Minibinder variants against a Sulfolobaceae winged helix-turn-helix transcriptional regulator

Target, the winged helix-turn-helix regulator: MDTLDKLIFYNIFINPRISKRELAKKLNLSLSSLIYRLNKLQKFIEGYYTYVDPVILGYKKAIVIHNQENISNESVRFKCIEGYIISEIFGEDINKEIEKISPTFYQIIPNRKYSLSKLDYKIINLLVKNPLISDKEIAIQLGKSSKTVNRHLSFLISNNFVKIVPRIDIAKLDFLLYSIISQTINKQIKHIFKYPPIYIGFAENLEEIVKLSKFGKISIKSEYKVNNWIFNDQKFRTQFYLN

Starting binder, 68 residues: SKKTHREVFREAAKYIDDEEAKAILYGVLRRYEEEKNRRIARRILREMRKVYGKRYPEAFRIADEFMS

The predicted pose of the binder on its target:
């Protein structure tokens, strides 16, 4: 990948739903030049995840560091090359969920207030089934205007209730995925998730990551996964079917 | 007889004084034993060689032999 391909990939990584016209304008590219490069980059993307924040159903959350290959009530995980795993977990009783795991480190994530409408839950359901579903198709399926759908979708994404995350084979990329645990690191890290003091980022090479070791503990990730927990969640089914 | 990642690390780590390099190398050797992770392990070793290869030539020779 050249420098421009890497910049395009970064923008797709942080905003997979960005329109091609908007991205071309943002990067000062012709639409045809962008499309040519996007076609080359598609080979590295195996699909997309829809991350759904468990707070939308009133769950409590924690970030945990552990070694268990399989755990329940996990929304996202980052497998470190050294063998440990960083996971976001959730539940009605978060302390009980933490006890099941017996992690080497945990931090309960503070609650936040939210106000989601019936339409928001219906949009989330469609996004989980098809992460790149268009605003127009959502509007058709739900019998709403595109303007209404766009407003609700923008609300969900901007508040991080949902996040579209590319599914990629990290081994095939010119990037490295890493974590850093630091009380002193600033916002210059290119990150995809953050749980201060833990940040999940990516870099073009190992030299960039090693330079960060002066700010805290680093580790290299071998894989990540966003769990589609919501399809099997009884509270979500209750919200969807009754409302 | 076939060496384990722990045995290989024990030998290679004798030549490494940088703690970050040791931690990453241990992870690389461990992941190489997992068939699904061999590609990422080899990728990270190539990156390590760019940063540390001239400093720790013996360690990377040992790792290359194991991961060949």
């Amino acid at each position: 990948m050249d420098t421009l391909d890497k910049l395009i990939f970064y923008n797709i990584f942080i905003n997979p739903r960005i329109s091609k016209r908007e991205l071309a304008k943002k990067l000062n590219l012709s639409l045809s030049s962008l499309i040519y490069r996007l076609n080359k980059l598609q080979k590295f993307i195996e699909g997309y995840y829809t991350y759904v924040d468990p707070v939308i159903l009133g769950y409590k959350k924690a970030i945990v560091i552990h070694n268990q290959e399989n755990i329940s009530n996990e929304s996202v995980r980052f497998k470190c090359i050294e063998g440990y795993i960083i996971s976001e977990i959730f539940g009605e009783d978060i302390n009980k969920e933490i006890e099941k795991i017996s992690p080497t480190f945990y931090q309960i994530i503070p609650n936040r207030k939210y106000s989601l409408s019936k339409l928001d839950y219906k949009i989330i359901n469609l996004l989980v089934k098809n992460p790149l579903i268009s605003d127009k198709e959502i509007a058709i399926q739900l019998g709403k205007s595109s303007k209404t759908v766009n407003r609700h979708l923008s609300f969900l994404i901007s508040n991080n209730f949902v996040k579209i995350v590319p599914r990629i084979d990290i081994a095939k990329l010119d990037f490295l995925l890493y974590s850093i645990i630091s009380q002193t690191i600033n916002k210059q890290i290119k990150h995809i998730f953050k749980y201060p003091p833990i940040y999940i980022g990516f870099a073009e090479n190992l030299e960039e990551i090693v330079k960060l070791s002066k700010f805290g503990k680093i580790s290299i990730k071998s894989e990540y996964k966003v769990n589609n927990w919501i399809f099997n969640d009884q509270k979500f089914r209750t919200q969807f079917y009754l409302n | 007889s076939k060496k384990t990642h722990r045995e290989v690390f024990r030998e290679a780590a004798k030549y490494i004084d940088d703690e970050e390099a040791k931690a990453i190398l241990y992870g690389v050797l461990r992941r190489y034993e997992e068939e699904k992770n061999r590609r990422i392990a080899r990728r990270i070793l190539r990156e390590m060689r760019k940063v540390y290869g001239k400093r720790y030539p013996e360690a990377f020779r040992i790792a290359d032999e194991f991961m060949s």

The site combined hydrophobic side chains (target Ile81, Ile170, Leu206 and Ile220), accessible loop backbone, and charged residues such as Lys79, Glu82 and Asp169. The binder met it with helices 2 and 3. Nothing was measured in the lab, so all structures and binding effects here are computed predictions.

1. Glu47Thr, in binder helix 3, was predicted to destabilize the complex severely. Glu47 had rested against target Leu206 and hydrogen-bonded to its backbone. Threonine may be too short to do that, but the mutant could not be placed reliably on the target, leaving this explanation uncertain. The starting design remained the current lead.

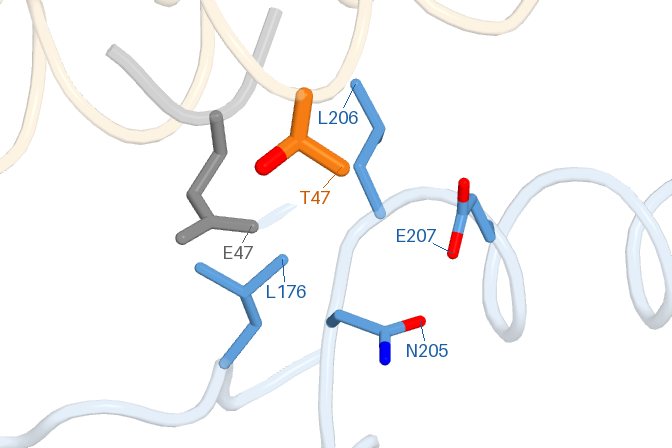
Glu47Thr near target Leu176 and Leu206, with the old side chain gray, the new one orange and target residues blue. In every panel, a dashed line is a polar contact in that particular model; the description keeps to bonds found in a majority of the models.

2. Arg43Lys, also in helix 3, outperformed the current lead in silico and replaced it. Arginine had lain against target Asp174, hydrogen-bonding to the backbone of Leu173 and Asp174. Lysine bonded to the backbone of Ile170, Leu173 and Phe175 and touched Ala171, while binder Glu47 gained contact with target Leu176. The compact ammonium group probably fitted among these backbone carbonyls better than a broad, flat guanidinium.

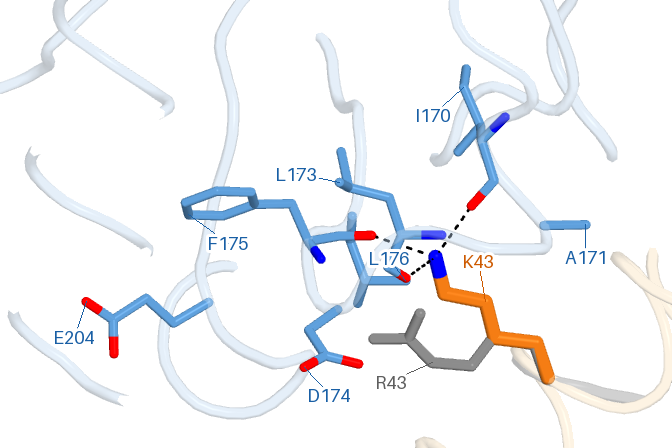
Arg43Lys with target Ile170, Ala171, Leu173, Asp174 and Phe175.

3. Glu20Leu, in helix 2, was predicted to improve binding and was carried forward. Glutamate had hydrogen-bonded to target Ser213 and touched Ile218. Leucine gave up the hydrogen bond but contacted both Val210 and Ile218, and binder Ile24 reached target Leu206. This largely nonpolar patch seemed to prefer a hydrocarbon to a charge. Binder Lys36 also no longer sat near the like charge of target Lys79.

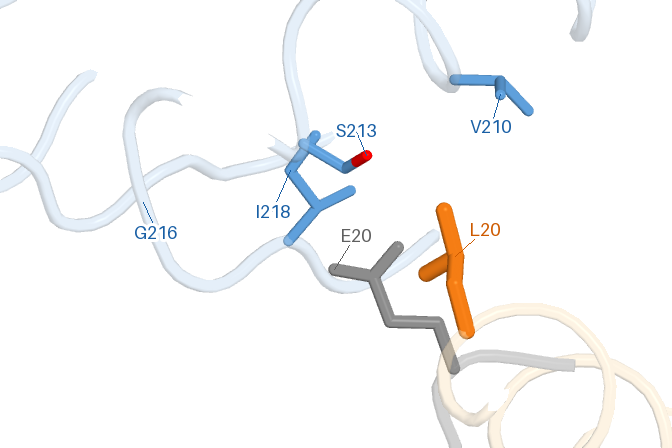
Glu20Leu beside target Val210, Ser213 and Ile218.

4. Lys43Leu underperformed in silico, so the current lead kept its lysine. Leucine still touched target Ala171, but its side chain could not donate hydrogen bonds to the backbone of Ile170, Leu173 or Phe175. That suggested the polar tip supplied much of lysine's value.

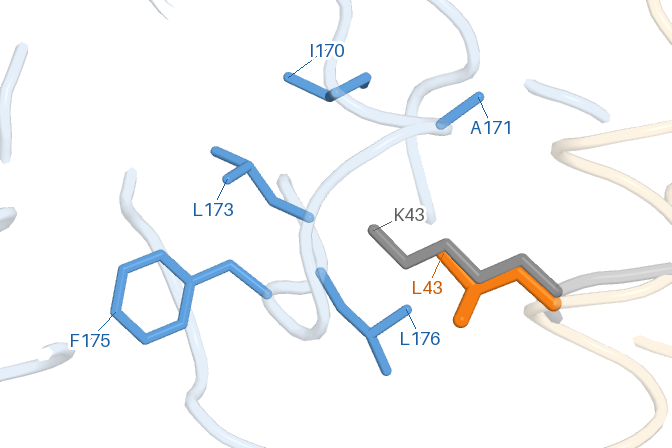
Lys43Leu among target Ile170, Ala171, Leu173 and Phe175.

5. Arg31Leu, in helix 2, was predicted to stabilize the complex, and this mutant became the current lead. Arginine had contacted target Ile81 and bonded to its backbone, but it also put a positive charge near Lys79. Leucine nestled against Ile81 and Ser222, while binder Arg30 took up a hydrogen bond to the Ile81 backbone and touched target Gly83. The likely benefit was less repulsion together with a good nonpolar fit.

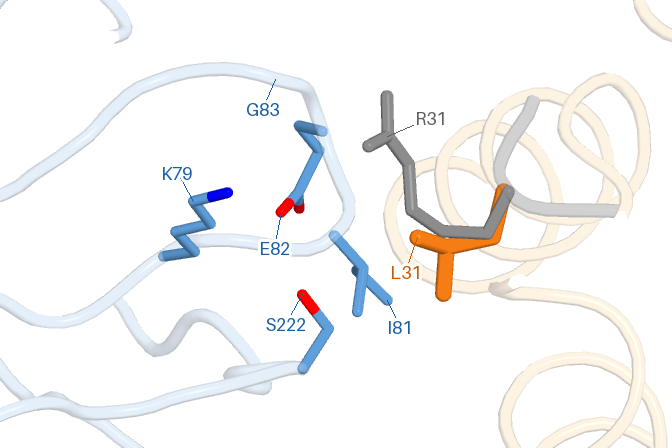
Arg31Leu with target Lys79, Ile81 and Ser222.

6. Tyr52Ile, in helix 3, was predicted to impair binding greatly and was dropped. Tyrosine had leaned on target Leu206, whereas isoleucine found no consistent partner. Binder Leu20 also lost target Val210, and binder Glu47 lost target Leu176. Hydrophobicity alone was apparently insufficient without the ring's reach or shape.

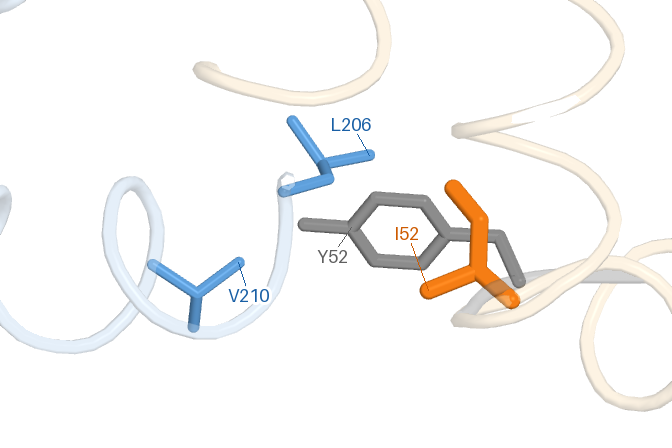
Tyr52Ile near target Leu206 and Val210.

7. With Leu20Lys, the binder underperformed the current lead in silico. Lysine lay against target Ser213 instead of Val210, and other contacts disappeared, including binder Tyr52 with target Leu206. Leucine stayed, and its advantage over both glutamate and lysine pointed to a preference for nonpolar character here.

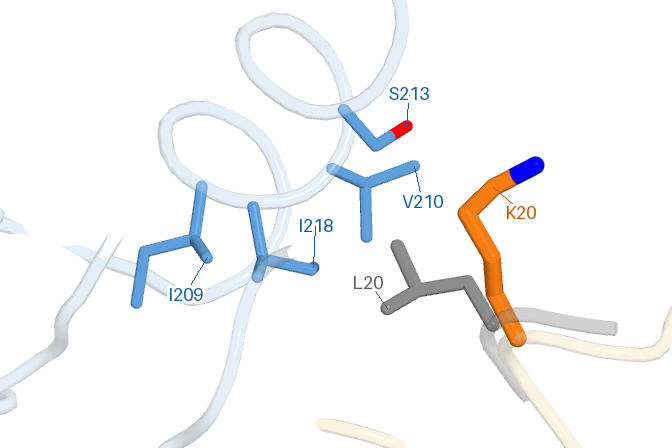
Leu20Lys beside target Val210, Ser213 and Ile218.

8. Met48Trp, in helix 3, left predicted binding essentially unchanged, and methionine was retained. Met48 had sat against target Leu206, which tryptophan only grazed. Binder Glu35 gained a salt bridge to target Lys79, and binder Ile24 and Glu47 picked up Leu206, but binder Ile40 lost target Ile170 and Ser222. These shifts may have cancelled out.

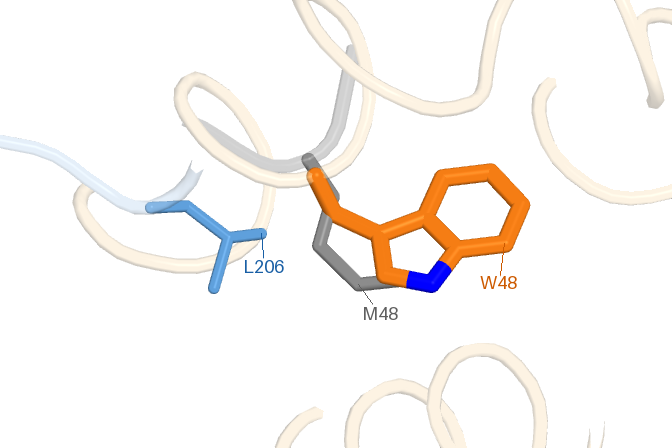
Met48Trp next to target Leu206.

9. Gly27Tyr, in helix 2, underperformed by a wide margin in silico and was discarded. Glycine had just brushed target Ile81 and Glu82. Tyrosine made fuller contact with Ile81, but binder Tyr26 and Arg30 lost their packing against Glu82, and Arg30 also lost target Gly83. The ring probably kept the helix from seating closely against this loop.

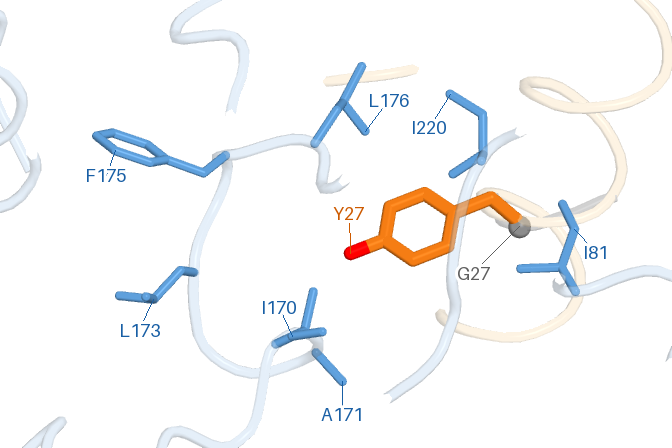
Gly27Tyr, with the old binder superimposed on the new pose, near target Ile81, Leu176 and Ile220.

10. Ile40Thr, in helix 3, made no appreciable difference in silico, so the current lead stood. Isoleucine had contacted target Ile170, Ala171 and Ser222, while threonine merely skimmed Ala171. A new salt bridge from binder Glu35 to target Lys79 may have compensated, or the lost packing may have mattered little.

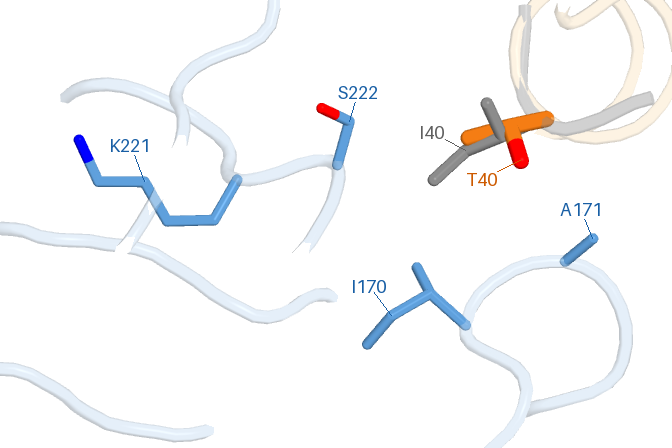
Ile40Thr with target Ile170, Ala171 and Ser222.

11. Ile24Arg, in helix 2, was predicted to destabilize the complex markedly and was not kept. Isoleucine had rested on target Ile220. Arginine preserved that contact, reached Ile81, formed a salt bridge with Glu82 and hydrogen-bonded to the Ile218 backbone. However, binder Leu20 and Tyr26 lost their partners, and Arg30 lost its backbone hydrogen bond. Accommodating a long, charged side chain presumably cost more than its new interactions returned.

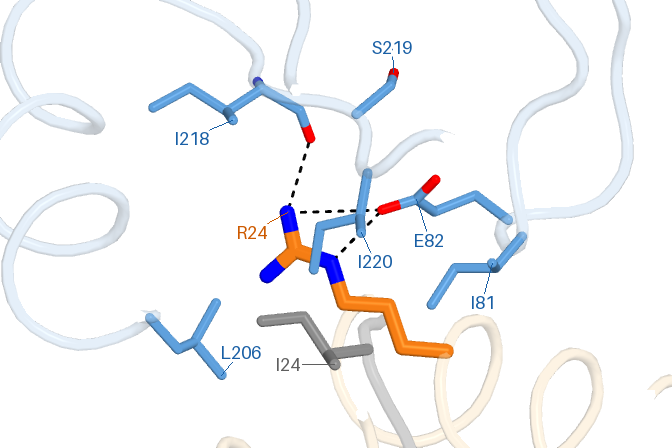
Ile24Arg among target Ile81, Glu82, Ile218 and Ile220.

12. Glu47Gln performed on a par with the current lead in silico and was not adopted. Glutamine kept the hydrogen bond to the target Leu206 backbone, while its packing moved from Leu176 to Asn205 and Leu206. Taken with the threonine mutant, this suggested that reach and hydrogen bonding mattered more than negative charge.

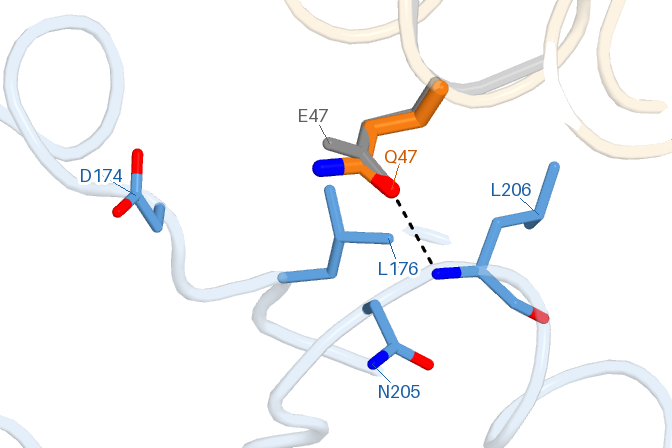
Glu47Gln near target Leu176, Asn205 and Leu206.

13. The Leu31Phe mutation was predicted to impair binding, so leucine remained. Both side chains contacted target Ile81 and Ser222, and the only loss was between binder Ile40 and target Ile170. The rigid ring may have fitted less well, but the contacts did not clearly explain the result.

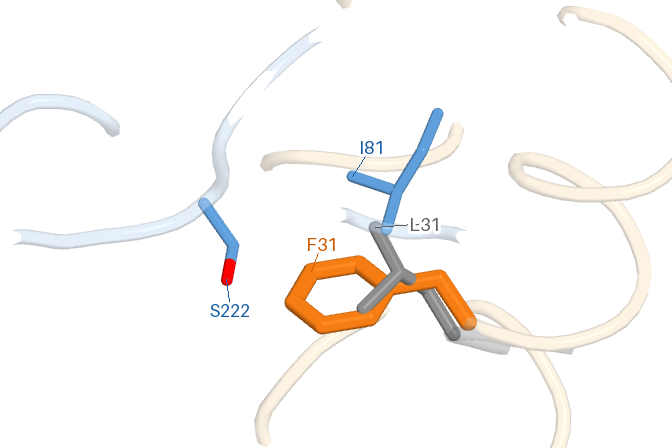
Leu31Phe beside target Ile81 and Ser222.

14. Gly27Trp was predicted to impair binding severely and was rejected. Tryptophan pressed against target Ile81 and Glu82, which glycine had scarcely met. Binder Arg30 lost both its Ile81 backbone bond and its Glu82 contact, and binder Leu20 lost target Val210. As with tyrosine, bulk here appeared to dislodge neighbouring interactions.

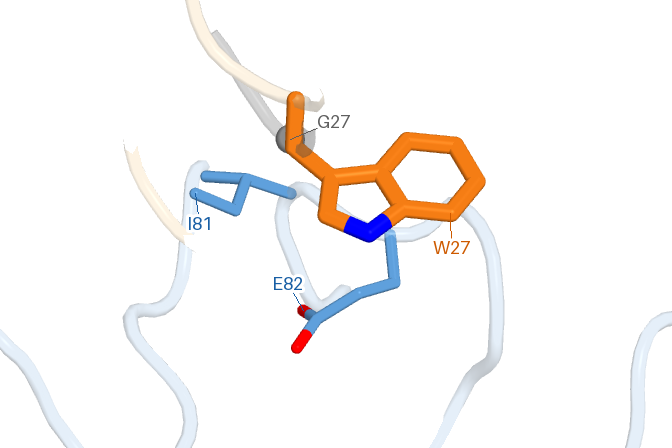
Gly27Trp with target Ile81 and Glu82.

15. For Leu20Ile, predicted binding was about the same, and the current lead was retained. Leucine had sat against target Val210, while isoleucine made only glancing contact with Val210, Ser213 and Ile218. Binder Tyr26, Ile44 and Tyr52 lost the same contacts as in the lysine mutant, so lysine's penalty more plausibly came from its charge than from those losses.

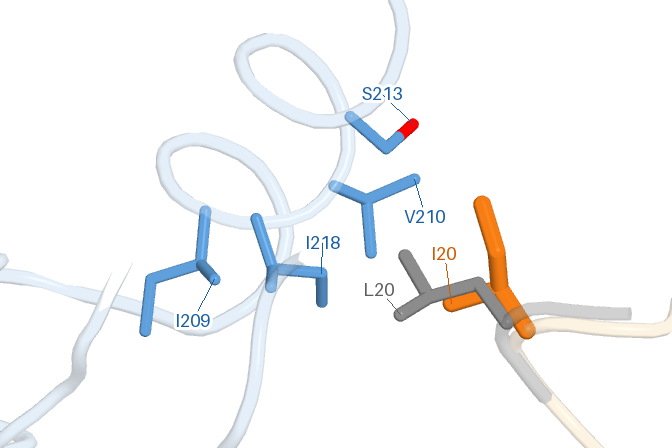
Leu20Ile near target Val210, Ser213 and Ile218.

The best design overall was mutant 5, which combined Glu20Leu, Arg31Leu and Arg43Lys. It far outperformed the starting binder in silico, and its interface was modelled with confidence.

Final binder: SKKTHREVFREAAKYIDDELAKAILYGVLRLYEEEKNRRIARKILREMRKVYGKRYPEAFRIADEFMS

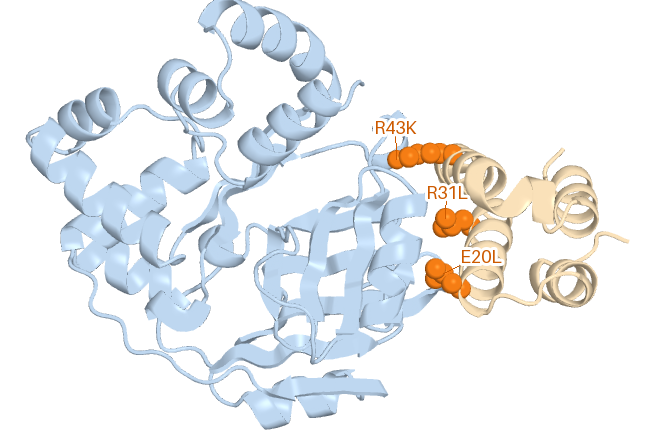
The final complex, with the target pale blue, the binder pale orange and the side chains from Glu20Leu, Arg31Leu and Arg43Lys as orange spheres.

On binder helix 2, the predictions favored aliphatic side chains: leucine or isoleucine at 20 near target Val210, isoleucine at 24 against Ile220, and leucine at 31 against Ile81 and Ser222. Glycine at 27 appeared to leave room for binder Tyr26 and Arg30 to engage the target loop around Glu82.

On helix 3, they favored lysine at 43 to bond with the target backbone around Leu173, glutamate or glutamine at 47 to reach the Leu206 backbone, and tyrosine at 52 to cover Leu206. Positions 40 and 48 each tolerated the one alternative tried. The predictions argued against charge at 20 or 24, large aromatics at 27, arginine or phenylalanine at 31, arginine or leucine at 43, and shorter, beta-branched residues at 47 or 52.